Biochemist: The target is the bacterial putative sulfur carrier protein TM_0983: MAKYQVTKTLDVRGEVCPVPDVETKRALQNMKPGEILEVWIDYPMSKERIPETVKKLGHEVLEIEEVGPSEWKIYIKVK

The starting binder is a nanobody, numbered sequentially along its chain: DVQLVESGGGLVQAGGSLRLSCAASGFSFSDHLMYWGRQAPGKGREWVSGIDSDDGDTYYASSVKGRFTISRDNAKNTLYLQMNNLKPEDTALYYCATFMWSSDPVLRLKNYWGQGTQVTVSS

The predicted pose of the binder on its target:
């Protein structure tokens, strides 16, 4: 069973600073309150930078899920 | 179709300056994040700088911070890179880029880049 009803998934694996952070910001700007964005990352710095950006924009980080060695999913609720 | 055309490269001595331009067409330039990247001979590509769609946030690689300045003119659909205090290690093919998303529920990035403009810094 999926933990969240994800509205959109953004795959930024294979990219490094600044791309994962800035493309996540762009995806959130195109979503509506209540929707959930799932972001796939494999760059360790994104694990800290993306949550920081999300909170600064006024959205909520629901979870950072480790799904493998150097691979995470970040779940973000749009407010 | 997306088109990115870089210009302004050339041969310059160390310590010199160049200003690169990137003319964009075929998409809504003002709605897109824009990036400068470079590739030196025998090396992989690296991102040099980025700028968001409203000219609010900028990003720089540590190797160029304080020397390079990214800017954009949304009215002219043009991206710029001012390069000061150039060093021989800045020698590379410089290209501008943007990412488009796929249209399905999983947004995958598709990278578009120009053919680049050569910058050569002699000592």
């Amino acid at each position: 069973m999926a933990k969240y009803q994800v509205t959109k998934t953004l795959d930024v694996r294979g990219e490094v600073c600044p791309v994962p952070d800035v493309e996540t910001k762009r995806a959130l700007q195109n979503m509506k309150p209540g929707e959930i964005l799932e972001v796939w990352i494999d760059y360790p710095m994104s694990k800290e930078r993306i949550p920081e950006t999300v909170k600064k924009l006024g959205h909520e980080v629901l979870e950072i899920e480790e799904v493998g060695p150097s691979e995470w999913k970040i779940y973000i609720k749009v407010k | 179709d997306v088109q990115l055309v870089e210009s302004g490269g050339g041969l310059v001595q160390a310590g010199g300056s160049l200003r690169l331009s990137c003319a964009a067409s075929g998409f809504s330039f003002s709605d897109h994040l824009m990036y400068w990247g470079r590739q030196a001979p025998g090396k992989g590509r690296e991102w040099v700088s980025g700028i968001d769609s409203d000219d609010g946030d900028t990003y720089y690689a540590s190797s160029v911070k304080g020397r390079f300045t990214i800017s954009r003119d949304n009215a002219k659909n043009t991206l710029y890179l001012q390069m000061n205090n150039l060093k021989p290690e800045d020698t590379a093919l410089y290209y501008c880029a943007t990412f488009m998303w796929s249209s399905d529920p999983v947004l995958r990035l598709k990278n578009y880049w120009g053919q680049g403009t050569q910058v050569t810094v002699s000592s």

Where does it sit?

Structural biologist: It covers a target helix that includes V19, V22, E23, K25 and R26, a strand from K8 to D11, and the loop between them. The nanobody's CDR1 and CDR2 loops face the helix, while CDR3 reaches both helix and strand. All structures and binding effects here are computed estimates, which only experiments could confirm.

Biochemist: What does F99->I in CDR3 do?

Structural biologist: Predicted binding is essentially unchanged. Phenylalanine lies against target E15 and V19, with a backbone hydrogen bond to R26, whereas isoleucine keeps only V19. Shifts elsewhere, including a salt bridge from binder D54 to target K25, may compensate. The starting design stays.

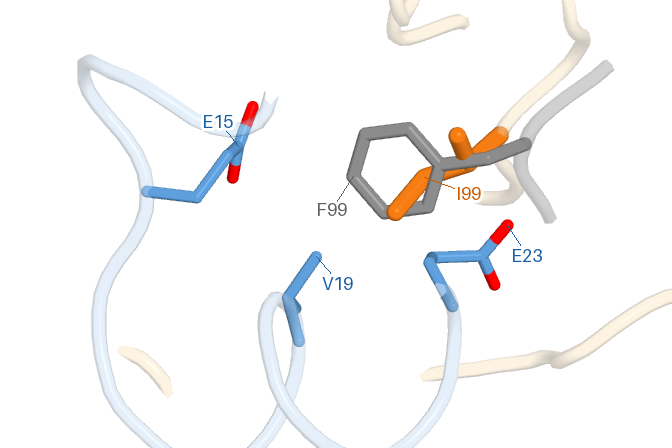
F99->I beside target E15, V19 and E23, with the old side chain gray, the new one orange and target residues blue. Each close-up shows one of several predicted models, with close polar atoms joined by dashes; the text counts only contacts that most of the models share.

Biochemist: And D54->V in CDR2?

Structural biologist: Predicted affinity rises. The aspartate has no stable partner, but valine rests against target K25 and Q29, probably using the hydrocarbon portions of these polar side chains. Binder D52 also gains contact with target V22, though binder L33 and Y35 lose some helix contacts. This becomes the best design so far.

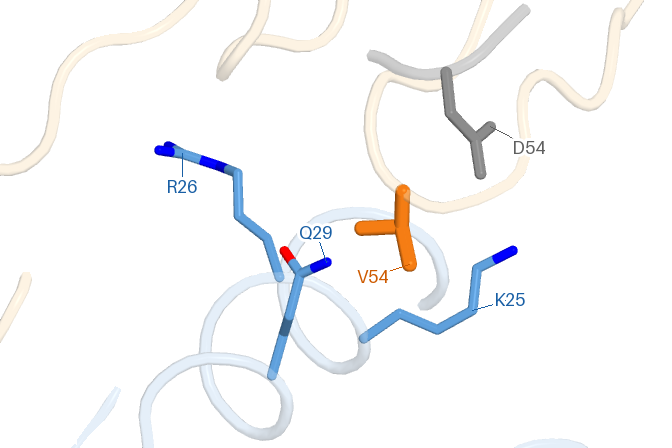
D54->V near target K25, R26 and Q29, with the old binder laid onto the new pose.

Biochemist: What about F99->I with V54 in place?

Structural biologist: Computed binding goes up, and the mutation is kept. Here phenylalanine touches target E15 and V19, while isoleucine meets V19 and E23 and makes a backbone hydrogen bond to R26. The value of a mutation can evidently depend on the rest of the interface.

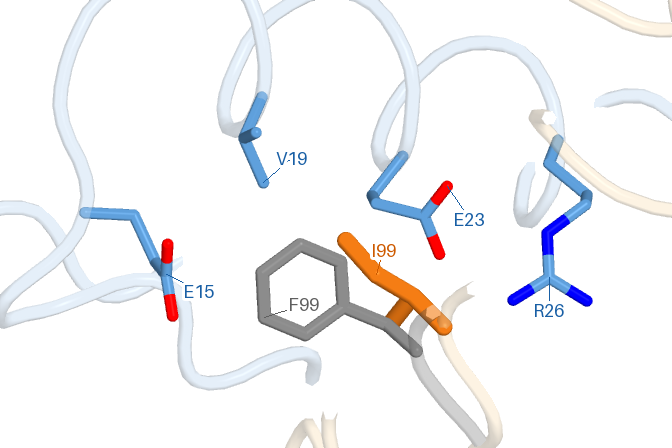
F99->I with target E15, V19, E23 and R26.

Biochemist: How does D104->H in CDR3 fare?

Structural biologist: Predicted binding stays about level. Neither side chain holds a lasting contact with the target in this design, which may be why removing the charge matters little. It is not carried forward.

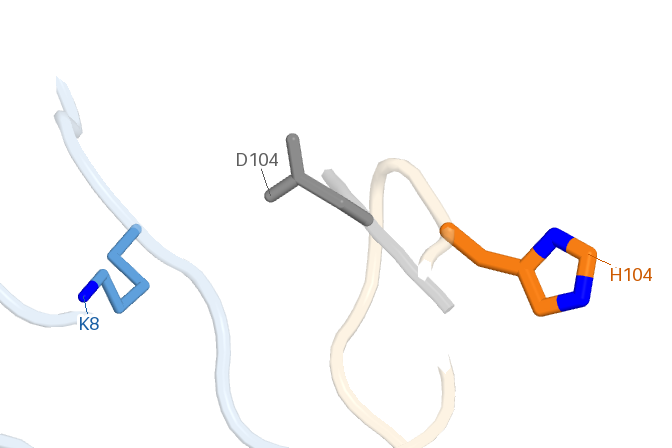
D104->H near target K8.

Biochemist: What happens with W101->E, also in CDR3?

Structural biologist: Predicted affinity falls sharply. Tryptophan spreads across target L10, R26 and A27 and hydrogen-bonds to E23. Glutamate forms a salt bridge with R26, but gives up that broad surface and puts a negative charge beside E23. The new ion pair apparently cannot cover those costs, so W101 stays.

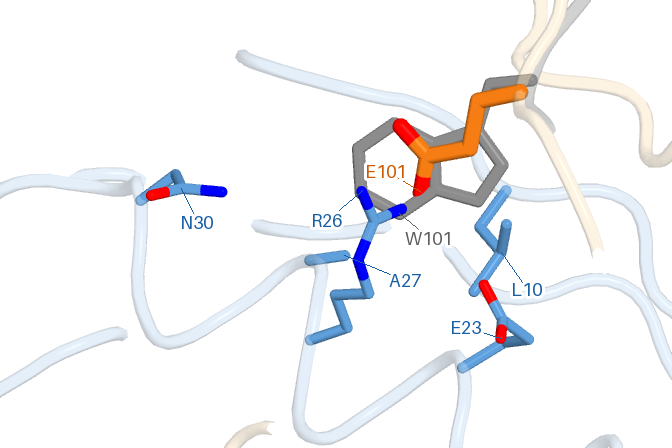
W101->E among target L10, E23, R26, A27 and N30.

Biochemist: And D52->Y together with Y59->F in CDR2?

Structural biologist: Predicted binding is greatly reduced, and the pair is dropped. Tyrosine at 52 still touches target V22 but loses the salt bridge to K25. Phenylalanine at 59 keeps target P18, but loses V22 and the hydrogen bond to K25. Taking polar partners from that lysine is a plausible cause, though the two effects cannot be separated.

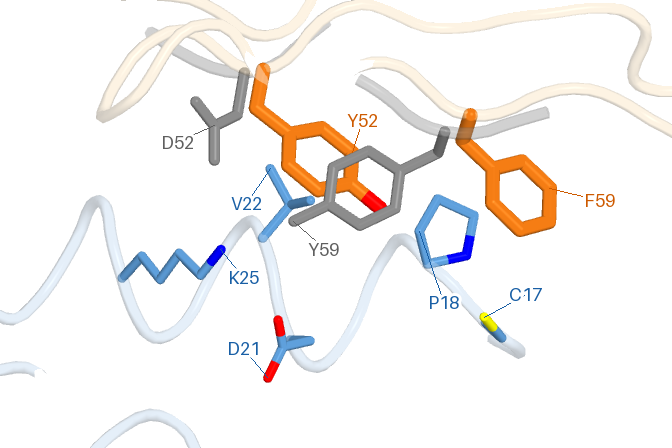
D52->Y and Y59->F with target P18, D21, V22 and K25.

Biochemist: What does N111->L in CDR3 do?

Structural biologist: Computed binding goes down, so asparagine remains. It only grazes target E15, and leucine finds no consistent partner. A nonpolar group may suit this acidic neighborhood poorly, but contacts also shift elsewhere, with binder V54 leaving target K25 and R26, so the cause is uncertain.

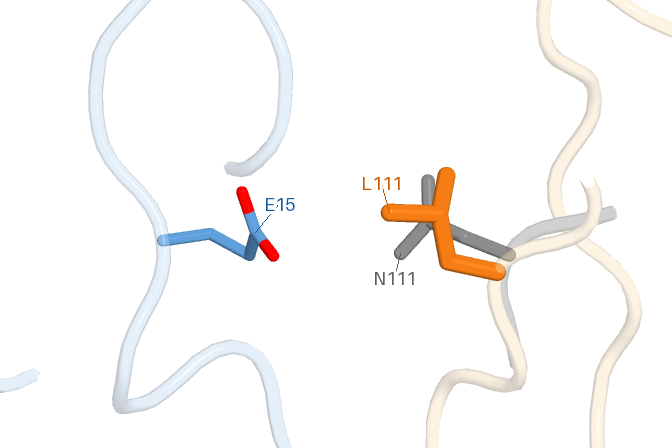
N111->L near target E15.

Biochemist: How about L109->P in the same loop?

Structural biologist: That is expected to reduce affinity severely, and it is not kept. Leucine spans target V12, E15 and E23, while proline reaches only V12. Proline also restricts the backbone, which might add to the cost of its shorter reach.

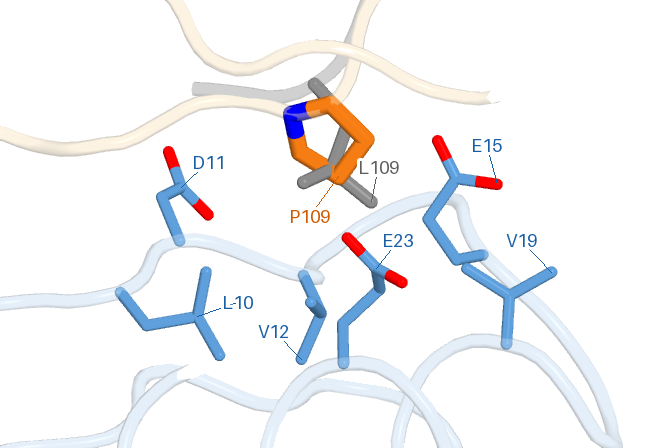
L109->P with nearby target residues, including V12, E15 and E23.

Biochemist: What about L33->I in CDR1 combined with Y59->F?

Structural biologist: Predicted affinity falls, and neither is retained. Isoleucine keeps leucine's contact with target V22 and adds R26. Phenylalanine still covers target P18 and V22 but lacks the hydroxyl that bonds to K25. Elsewhere, binder Y35 gains helix contacts while D52 and V54 lose some, so neither mutation can be blamed alone.

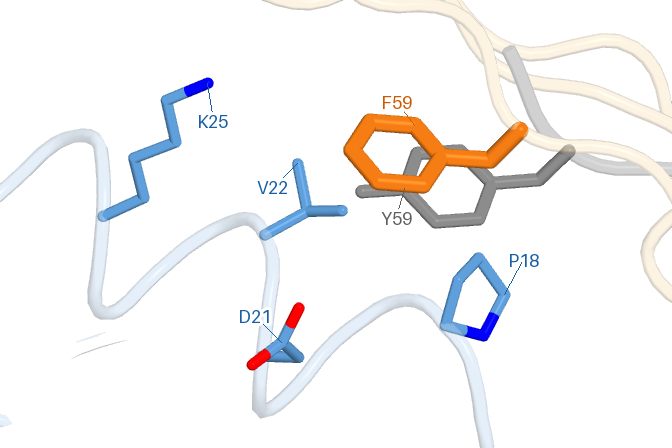
Y59->F beside target P18, D21, V22 and K25.

Biochemist: And W101->K?

Structural biologist: Computed binding drops steeply, so tryptophan stays. The design cannot be placed reliably on the target, leaving lysine's contacts unknown. Since both charges fare badly here, the likely requirement is the large ring that covers target L10, R26 and A27 while bonding to E23.

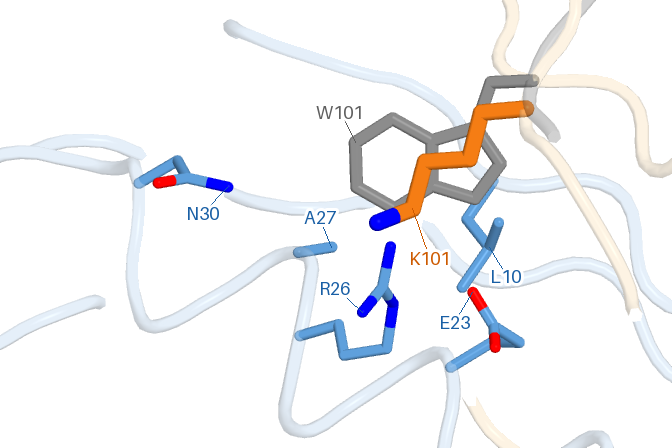
W101->K with target L10, E23, R26, A27 and N30.

Biochemist: What does V54->G do?

Structural biologist: Predicted binding is much reduced. Valine now leans on target K25, R26 and Q29, and glycine has no side chain to replace it. Binder D52 also loses target V22, and binder Y59 its bond to K25, suggesting that valine helps seat CDR2. V54 remains.

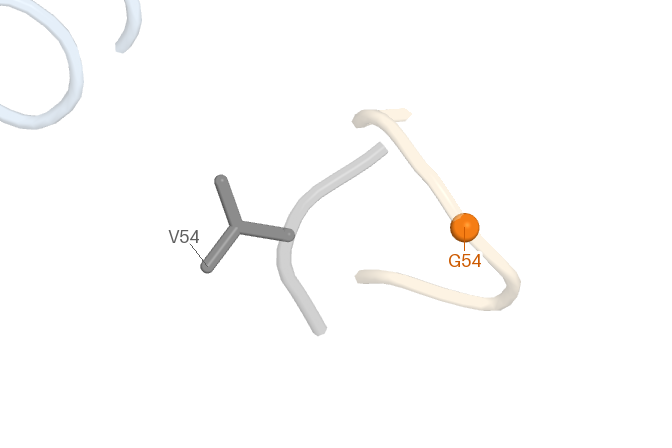
V54->G, with the old binder laid onto the new pose.

Biochemist: How does L109->H fare?

Structural biologist: Predicted affinity falls a long way, and leucine is retained. No dependable binding arrangement emerges for comparison. The polar ring may fit poorly where leucine lies between target V12, E15 and E23, but that is only an inference.

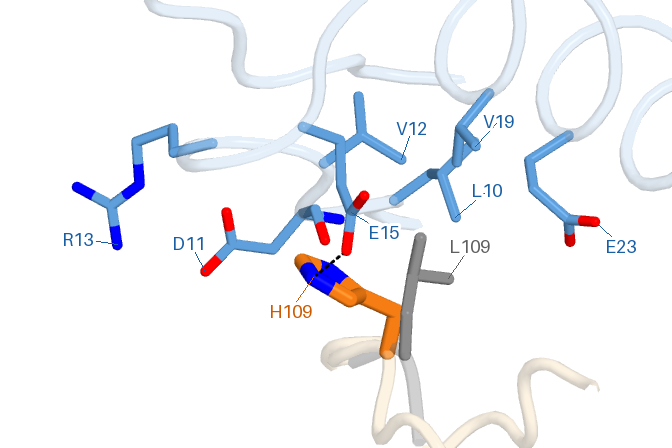
L109->H among target residues including V12, E15, V19 and E23.

Biochemist: What about L33->Y?

Structural biologist: Predicted binding is improved, making this the best design so far. Leucine touches only target V22, whereas the larger tyrosine covers P18 too, plausibly because aromatic rings sit well against proline. Binder D55 also gains contact with target K25. Binder Y59 loses its hydrogen bond to that lysine, so this bond appears dispensable here.

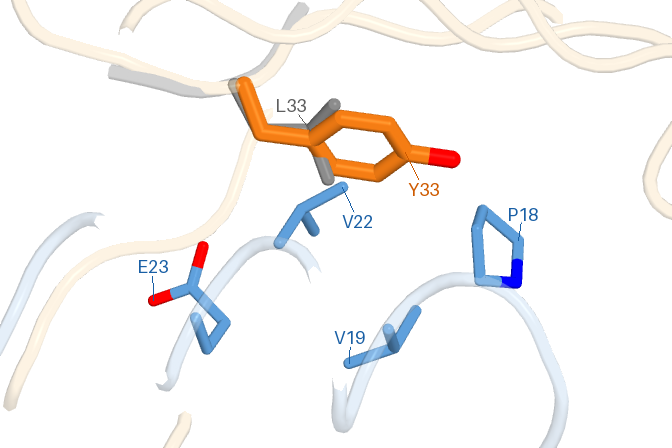
L33->Y beside target P18, V19, V22 and E23.

Biochemist: And D104->G with N111->H?

Structural biologist: Together they are expected to enhance affinity, and both are kept. Glycine gives up a salt bridge that D104 makes with target K8 in this background. Histidine hydrogen-bonds to target E15, where asparagine has no firm contact. That bond could explain the gain, but so could glycine's backbone freedom, and neither mutation appears alone.

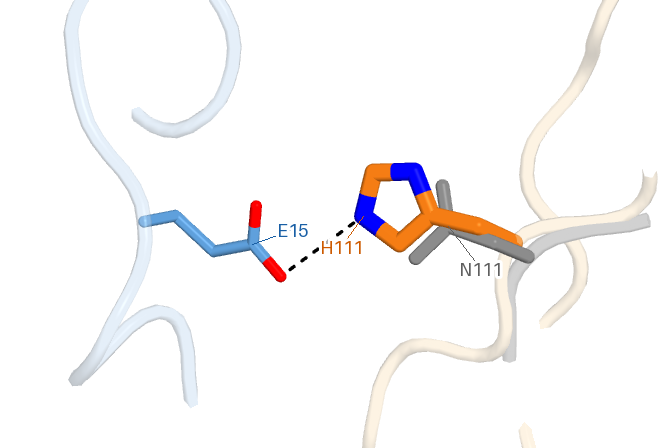
N111->H beside target E15.

Biochemist: What happens with L107->I plus L109->Y in CDR3?

Structural biologist: Computed binding goes down markedly, so both leucines stay. Isoleucine at 107 preserves the contacts with target K8 and L10 and the backbone hydrogen bonds to T9 and D11. Tyrosine at 109 keeps target V12 and E23 but trades E15 for L10. These modest shifts do not explain so large a loss, although the other replacements at 109 make that position a suspect.

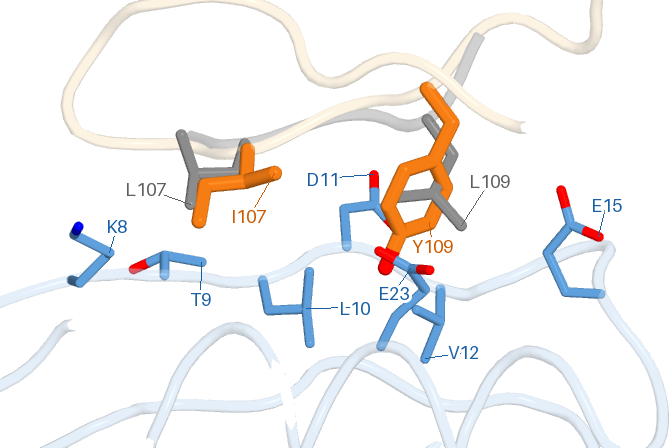
L107->I and L109->Y with target residues including K8, L10, V12, E15 and E23.

Biochemist: What does R108->T, between those leucines, do?

Structural biologist: Predicted binding is about the same, and the mutation is not adopted. Arginine forms a salt bridge with target D11 but sits near the positive R13. Threonine merely brushes D11, so losing an attraction and a repulsion together may roughly cancel.

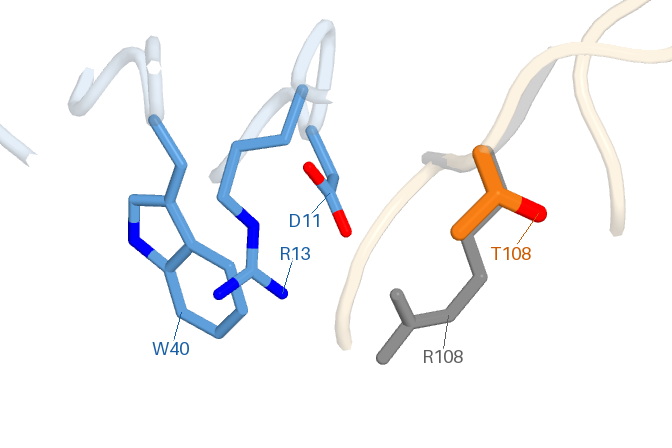
R108->T near target D11, R13 and W40.

Biochemist: Which design is best overall?

Structural biologist: The one carrying L33->Y, D54->V, F99->I, D104->G and N111->H, whose predicted binding is greatly improved over the start: DVQLVESGGGLVQAGGSLRLSCAASGFSFSDHYMYWGRQAPGKGREWVSGIDSVDGDTYYASSVKGRFTISRDNAKNTLYLQMNNLKPEDTALYYCATIMWSSGPVLRLKHYWGQGTQVTVSS

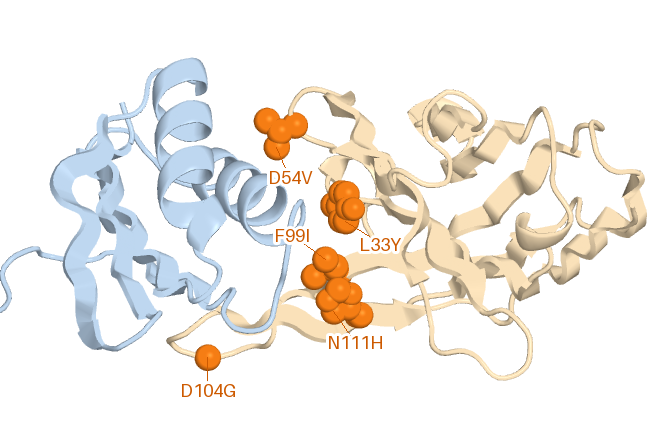
The whole final complex, with the target pale blue, the binder pale orange and side chains that differ from the start as orange spheres.

Biochemist: So what does this target want from a binder?

Structural biologist: Along the helix, the predictions favor nonpolar and aromatic coverage. That means binder Y33 over target P18 and V22, binder V54 against target K25 and Q29, and binder W101 across target R26 and A27. With V54 present, they also prefer isoleucine at 99.

Binder L107 pairs its backbone with the target strand, and binder L109 bridges the target's loop and helix. Polar partners surround this core: binder D52, D55 and D57 meet target K25, while binder H111, favored together with G104, meets target E15. Binder position 108 tolerates threonine.

The predictions argue against a charged residue at binder position 101, glycine at 54, proline or histidine at 109, and leucine at 111. They also disfavor L107->I with L109->Y, and Y59->F with either D52->Y or L33->I.